# Tuning a nanobody against a bacterial kinase

The target is a bacterial kinase, or possibly one domain of it.

Target sequence: MPASELKTTTPVLYVFFGMIATGKSTLAQAWALHKKLRYYNSDLVRKQLAGINPTESRRQGIDAGIYSRDFSQQTYRALLERAEAGLQQGESVTLDASYQYKQDRAALRTLAKKLDCRVYFILCQCSEQEMKRRMDVRAQDPDAVSDGRWEIYLQQRKRFEPPDELAASELMVIDTQAPLEDLLKELDSKLP

Starting nanobody, numbered sequentially rather than by an antibody scheme: QVQLQESGGGLVQAGGSLRLSCTASGRTYLISAMGWFRQAPGKDREFVAAITRSGRTLDNAGSVKGRFTISRDNAKNTVYLQMNSLKPEDTAVYYCAADLFDISLKEEYYHYWGQGTQVTVSS

All the structures and binding effects here came from computation, and none from measurement.

## 1. L100→Q

The first candidate, L100→Q in the nanobody's CDR3, was predicted to bind worse than the starting design, which served as the reference. Glutamine put a polar amide in place of a hydrophobic side chain. Neither design could be placed reliably on the kinase, so no contact could account for the difference.

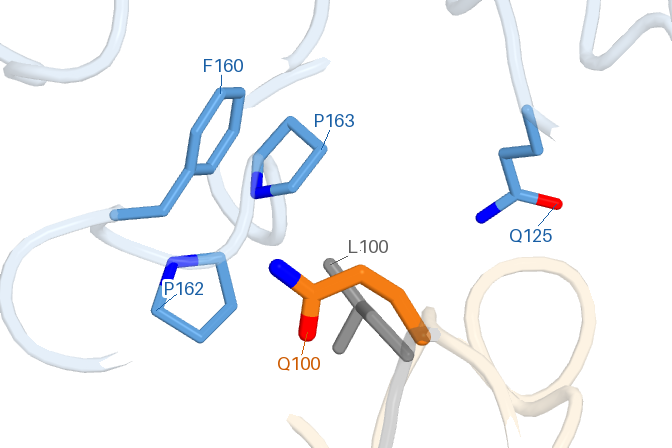
L100→Q with kinase residues Q125, F160, P162 and P163, showing the old side chain in gray, the new one in orange and the target in blue. These views use one predicted model apiece and draw its polar contacts as dashes; the description keeps to bonds found in a majority of the models.

## 2. L30→N

In CDR1, L30→N was expected to reduce affinity. This also traded leucine for an amide, but the binding position remained uncertain and the cause could not be traced.

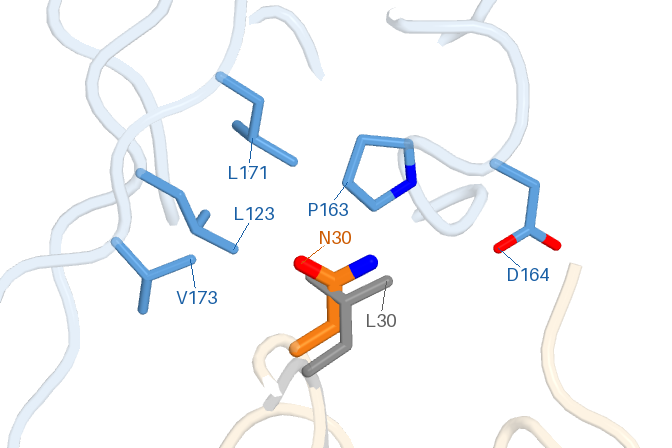
L30→N with kinase residues L123, P163, D164, L171 and V173.

## 3. I103→G

I103→G was predicted to be damaging. Glycine removes the side chain and can loosen a loop such as CDR3, though without a dependable model of the complex that was only a possible explanation.

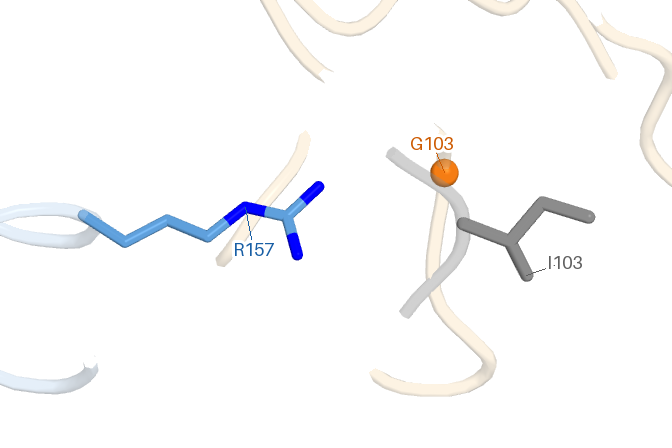
I103→G with the kinase's R157.

## 4. R27→Y

With R27→Y in CDR1, predicted binding stayed about level. Exchanging a positive charge for an aromatic ring left the nanobody's placement unresolved, and arginine stayed.

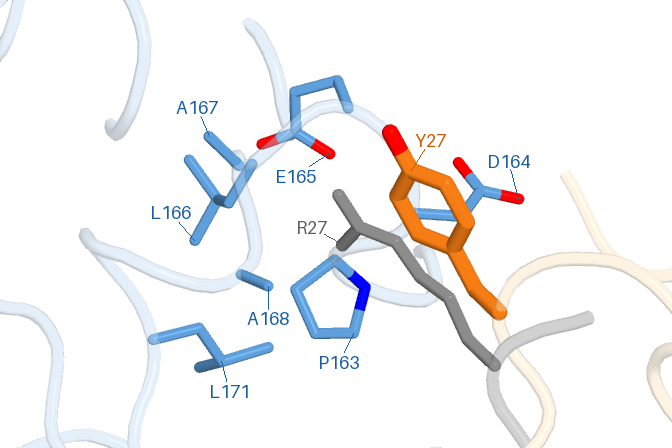
R27→Y with the kinase's P163 to A168 stretch and L171.

## 5. F101→P

The F101→P candidate was expected to be a weaker binder. Proline removed an aromatic ring from CDR3 and restricted its backbone. Either might have mattered, but there was no trustworthy interface to inspect.

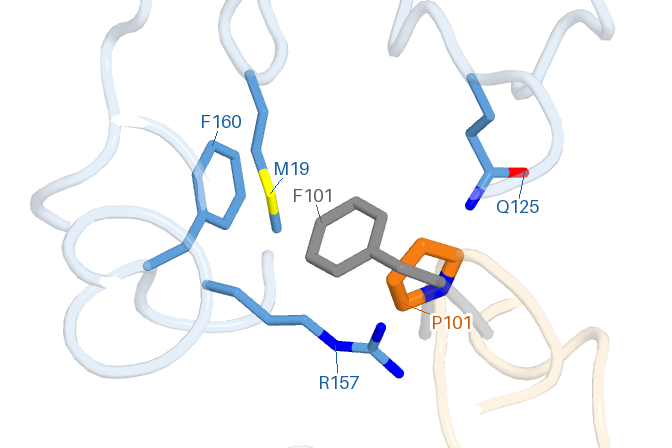
F101→P with kinase residues M19, Q125, R157 and F160.

## 6. L100→R/H111→G

Together, L100→R/H111→G were predicted to bind worse. CDR3 gained a long, charged side chain and lost a histidine ring. The complex was still ill defined, and neither change could be blamed individually.

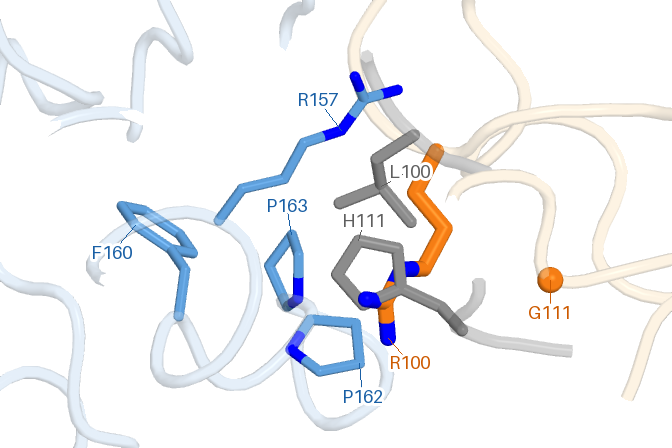
L100→R/H111→G with kinase residues R157, F160, P162 and P163.

## 7. L30→S/L100→I

The L30→S/L100→I candidate was expected to be a far stronger binder, and it became the reference. For the first time, the nanobody took up a credible position. Its S30 lay against the kinase's P163, while its I100 nestled against the target's F160, P162 and P163 and made a backbone hydrogen bond to Q125.

Those phenylalanine and proline rings offer a nonpolar surface that suits isoleucine, and a small serine may have fitted easily nearby. Because the changes arrived together, this comparison could not divide the credit.

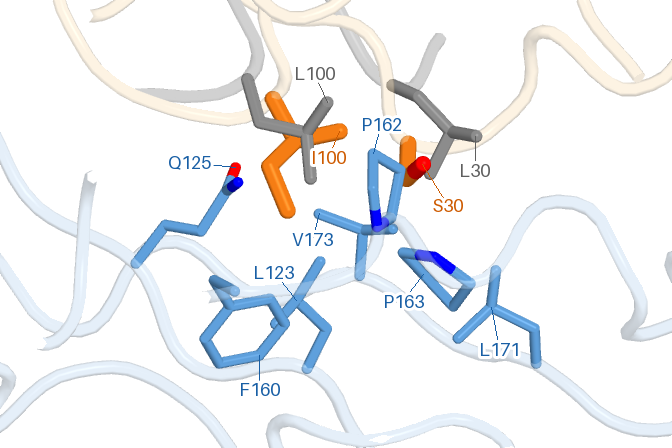
L30→S/L100→I with kinase residues including Q125, F160, P162 and P163.

## 8. K106→D

K106→D in CDR3 was predicted to be tolerated, with no real gain. Neither side chain kept up contact with the kinase, which probably explains why reversing the charge mattered so little. Elsewhere, the nanobody's Y29 gained a hydrogen bond to the backbone of the target's L166, but the reference was unchanged.

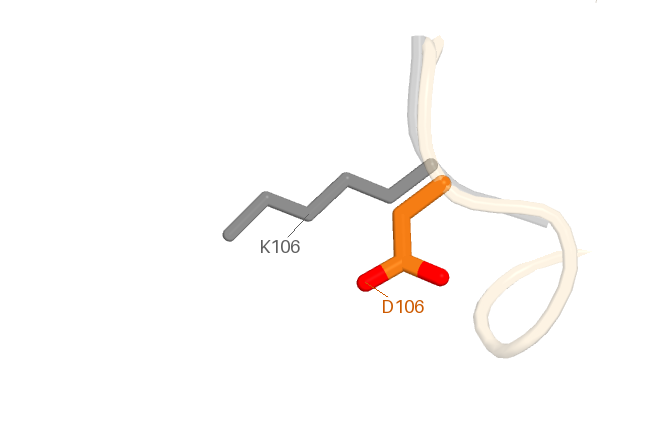
K106→D, with no kinase residue close enough to be drawn.

## 9. Y109→Q

Expected affinity hardly moved with Y109→Q. The CDR3 tyrosine had rested against the kinase's helical residues L154, R157 and K158. Glutamine touched only R157, but hydrogen-bonded to it through both side chain and backbone, and the nanobody's H111 gained a bond to the backbone of the target's K158. The polar gains may have offset the lost packing. Tyrosine was retained.

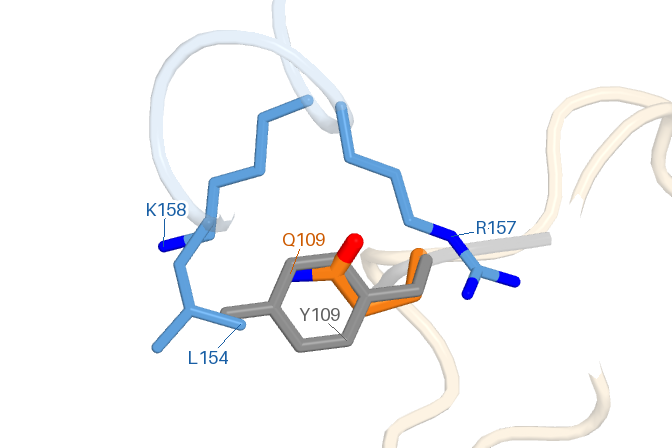
Y109→Q with kinase residues L154, R157 and K158.

## 10. I103→A

After I103→A the modelled interface improved, and this candidate became the reference. Isoleucine had only grazed the kinase's E128 and R157, and alanine made no lasting contact. Elsewhere in the nanobody, S30 gained a backbone hydrogen bond to the target's Q125, while I100 lost touch with P163.

Trimming a hydrophobic group beside charged residues may have let the loops settle better. Glycine had fared worse here in the starting design, so the inference favored a small side chain over none at all.

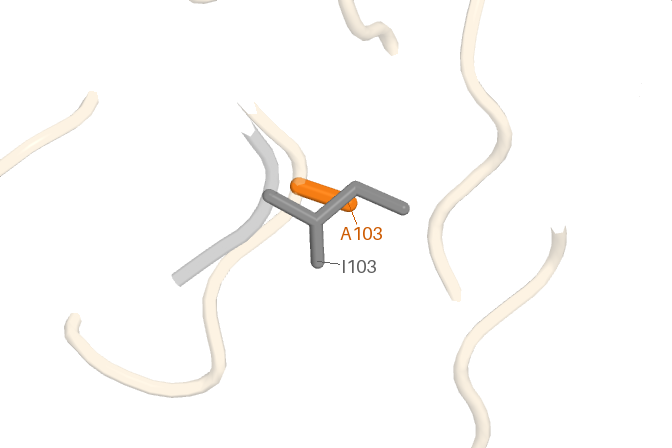
I103→A, with no kinase residue near enough to appear.

## 11. Y29→L

Y29→L in CDR1 was predicted to be advantageous and was carried forward. Tyrosine had spread across the kinase's A167, A168 and L171. Leucine touched just L171, on a strand, and the nanobody's R27 now reached the target's A167. The leucine pair was a natural hydrophobic match, and the smaller residue may have made room for R27.

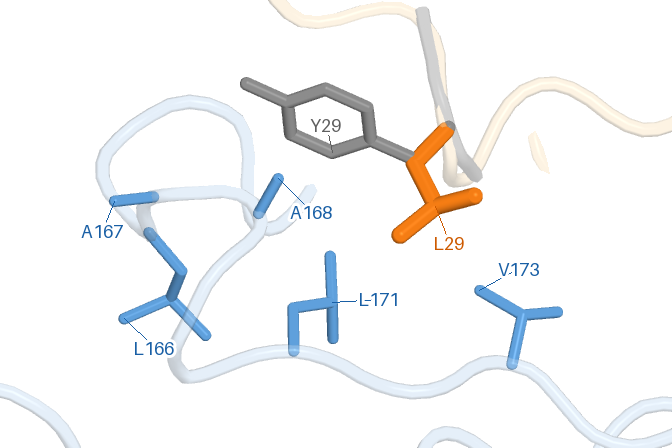
Y29→L with kinase residues L166, A167, A168, L171 and V173.

## 12. S30→L/D102→R

S30→L/D102→R was predicted to bind far worse. The nanobody no longer had a reliable placement, leaving S30's contacts with the kinase's Q125 and P163 unsupported. The same went for D102 in CDR3, which had lain against the target's S127 and E128, hydrogen-bonded to the backbone of E128, and used its own backbone to bond with R157.

Arginine could not accept a hydrogen bond as aspartate does, and leucine restored bulk at position 30. Either or both could have caused the loss.

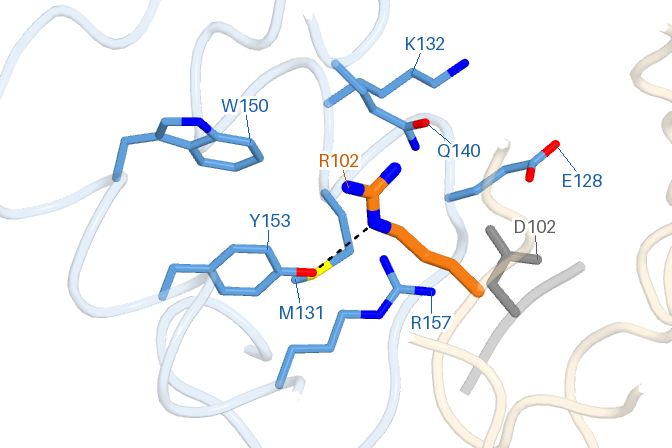
D102→R with kinase residues including E128, W150, Y153 and R157.

## 13. R56→P/S104→T

The modelled interface deteriorated with R56→P/S104→T. In CDR2, arginine had brushed the kinase's S127, whereas proline made no persistent contact. In CDR3, serine and threonine both just skimmed the target's R157.

Other contacts shifted too. The nanobody's Q1, I100 and Y109 gained contacts with the kinase's D164, P163 and L154, respectively. However, its S30 lost the hydrogen bond to Q125 and its D102 lost contact with S127. Those losses may have outweighed the gains, but could not be assigned to either change.

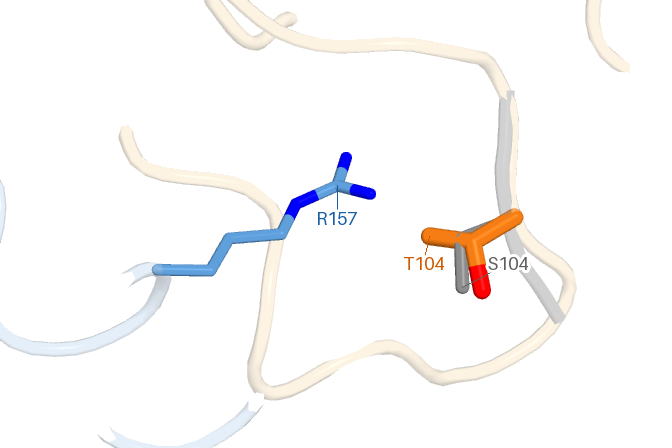
S104→T with the kinase's R157.

## 14. S30→Y

S30→Y was expected to reduce affinity. Tyrosine kept serine's contacts with the kinase's Q125 and P163 and added L171. But the nanobody's R27 lost its packing against the target's D164 and L166, and its hydrogen bond moved from the backbone of E165 to that of L166. The binder's D102 also came close to the like-charged E128 of the kinase. The ring seemed to gain local contact by disturbing the wider fit.

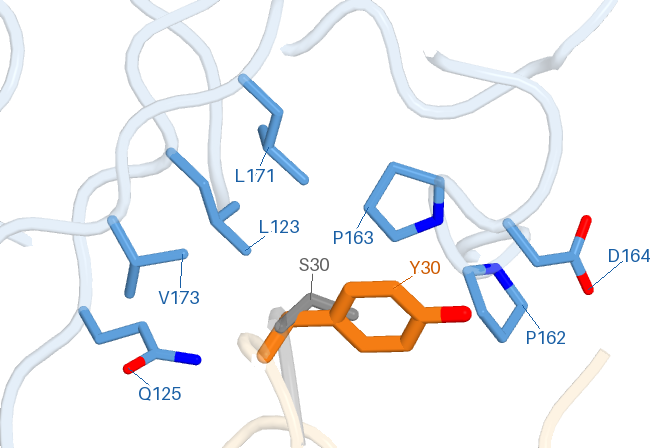
S30→Y with kinase residues including Q125, P163, D164 and L171.

## 15. R27→Y

Tried on the current reference, R27→Y was predicted to be damaging. Arginine had lain along the kinase's D164, L166 and A167, hydrogen-bonding to the backbone of E165. Tyrosine bonded to the backbones of the target's P163 and L166 instead, and touched P163, D164, L166 and L171.

A flexible, positive side chain may suit this acidic loop better. The same change had looked neutral in the starting design, perhaps because there was no settled interface to disturb.

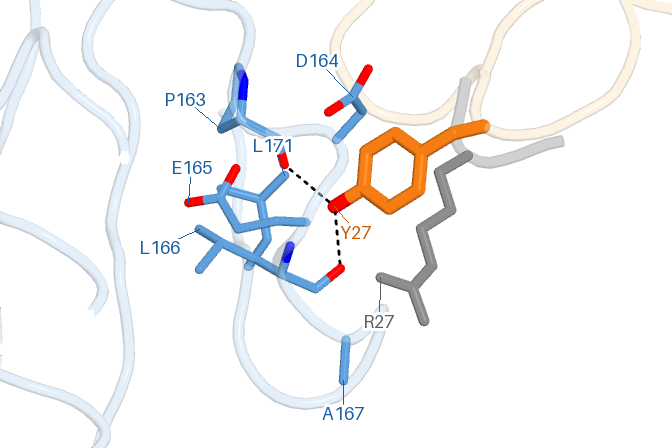
R27→Y with the kinase's P163 to A167 stretch and L171.

## 16. I100→L

The reversion I100→L was expected to give a much weaker binder. Leucine kept the backbone hydrogen bond to the kinase's Q125 and the contact with F160, but touched P163 in place of P162.

These side chains are isomers, so shape was the likely issue: isoleucine branches closer to the backbone, which may suit this surface or steady CDR3. The result isolated I100 as important in this design, although the modest contact shift did not fully explain the size of the effect.

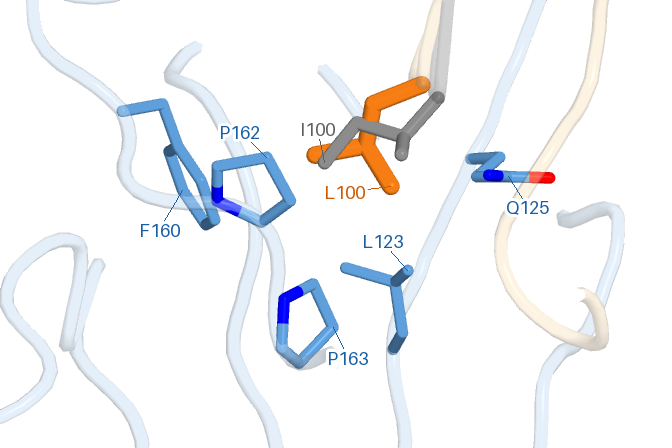
I100→L with kinase residues L123, Q125, F160, P162 and P163.

## 17. L29→F

Predicted binding fell sharply with L29→F. Leucine had sat against the kinase's L171, whereas the phenylalanine candidate could not be positioned with confidence. Ring size alone was an incomplete explanation, since tyrosine had supported a defined complex here. The contacts did not reveal why phenylalanine fared so poorly.

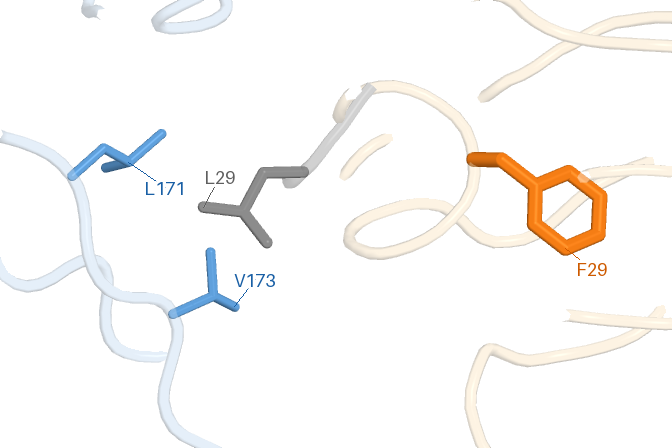
L29→F laid onto the earlier design's pose, with kinase residues L171 and V173.

## 18. Y109→D

Y109→D was predicted to bind worse. Aspartate kept tyrosine's contact with the kinase's R157 and added a salt bridge to it, while the nanobody's I100 regained the target's P163. These gains did not explain the outcome. Since neutral glutamine had been tolerated earlier, the cost may have come from stripping water off a charged group, or from the shorter reach.

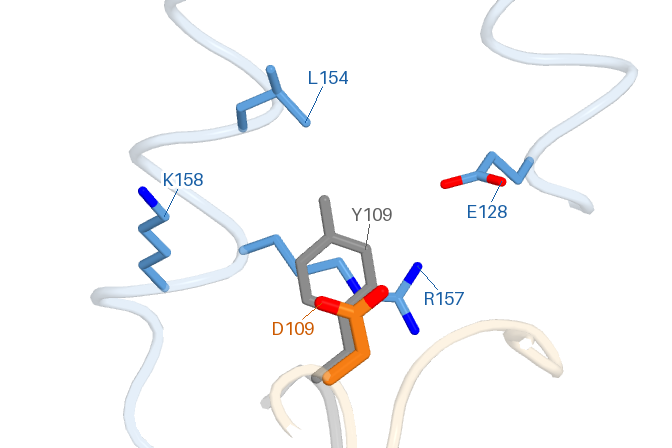
Y109→D with kinase residues E128, L154, R157 and K158.

## What this kinase wants from a binder

The best design was candidate 11, carrying Y29→L/L30→S/L100→I/I103→A. It was predicted to bind far better than the start, with moderate confidence in its modelled interface.

Final sequence: QVQLQESGGGLVQAGGSLRLSCTASGRTLSISAMGWFRQAPGKDREFVAAITRSGRTLDNAGSVKGRFTISRDNAKNTVYLQMNSLKPEDTAVYYCAADIFDASLKEEYYHYWGQGTQVTVSS

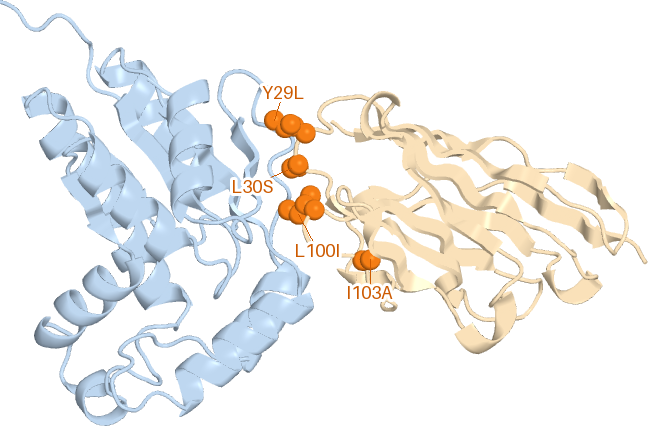
The final complex, with the kinase in pale blue, the nanobody in pale orange and side chains that differ from the start as orange spheres.

The predictions favored a hydrophobic CDR3 core, with isoleucine at 100 against the kinase's F160 and P162, and the aromatic F101 against its M19, R157 and F160. Polar contacts surrounded this core. The nanobody's D99 formed a salt bridge with the target's R157, its D102 bonded to the backbone of E128, and its H111 and Y112 bonded to the backbone of F160 and to D164, respectively. These polar roles rested on the model, as none was tested by a single change.

In CDR1, the predictions favored arginine at 27 along the kinase's D164 to A167 loop, leucine at 29 against its L171, and a small serine at 30 beside its P163. The backbones of the nanobody's S30 and I100 both held the target's Q125. At the edge of CDR3, alanine was preferred at 103, and a neutral tyrosine or glutamine at 109.

The predictions argued against leucine at the binder's position 100, aspartate at 109, and the aromatic rings tried at 27, 29 and 30. Extra contacts, even a salt bridge, often brought no expected benefit, and side chains that appeared to fit with their neighbors did better.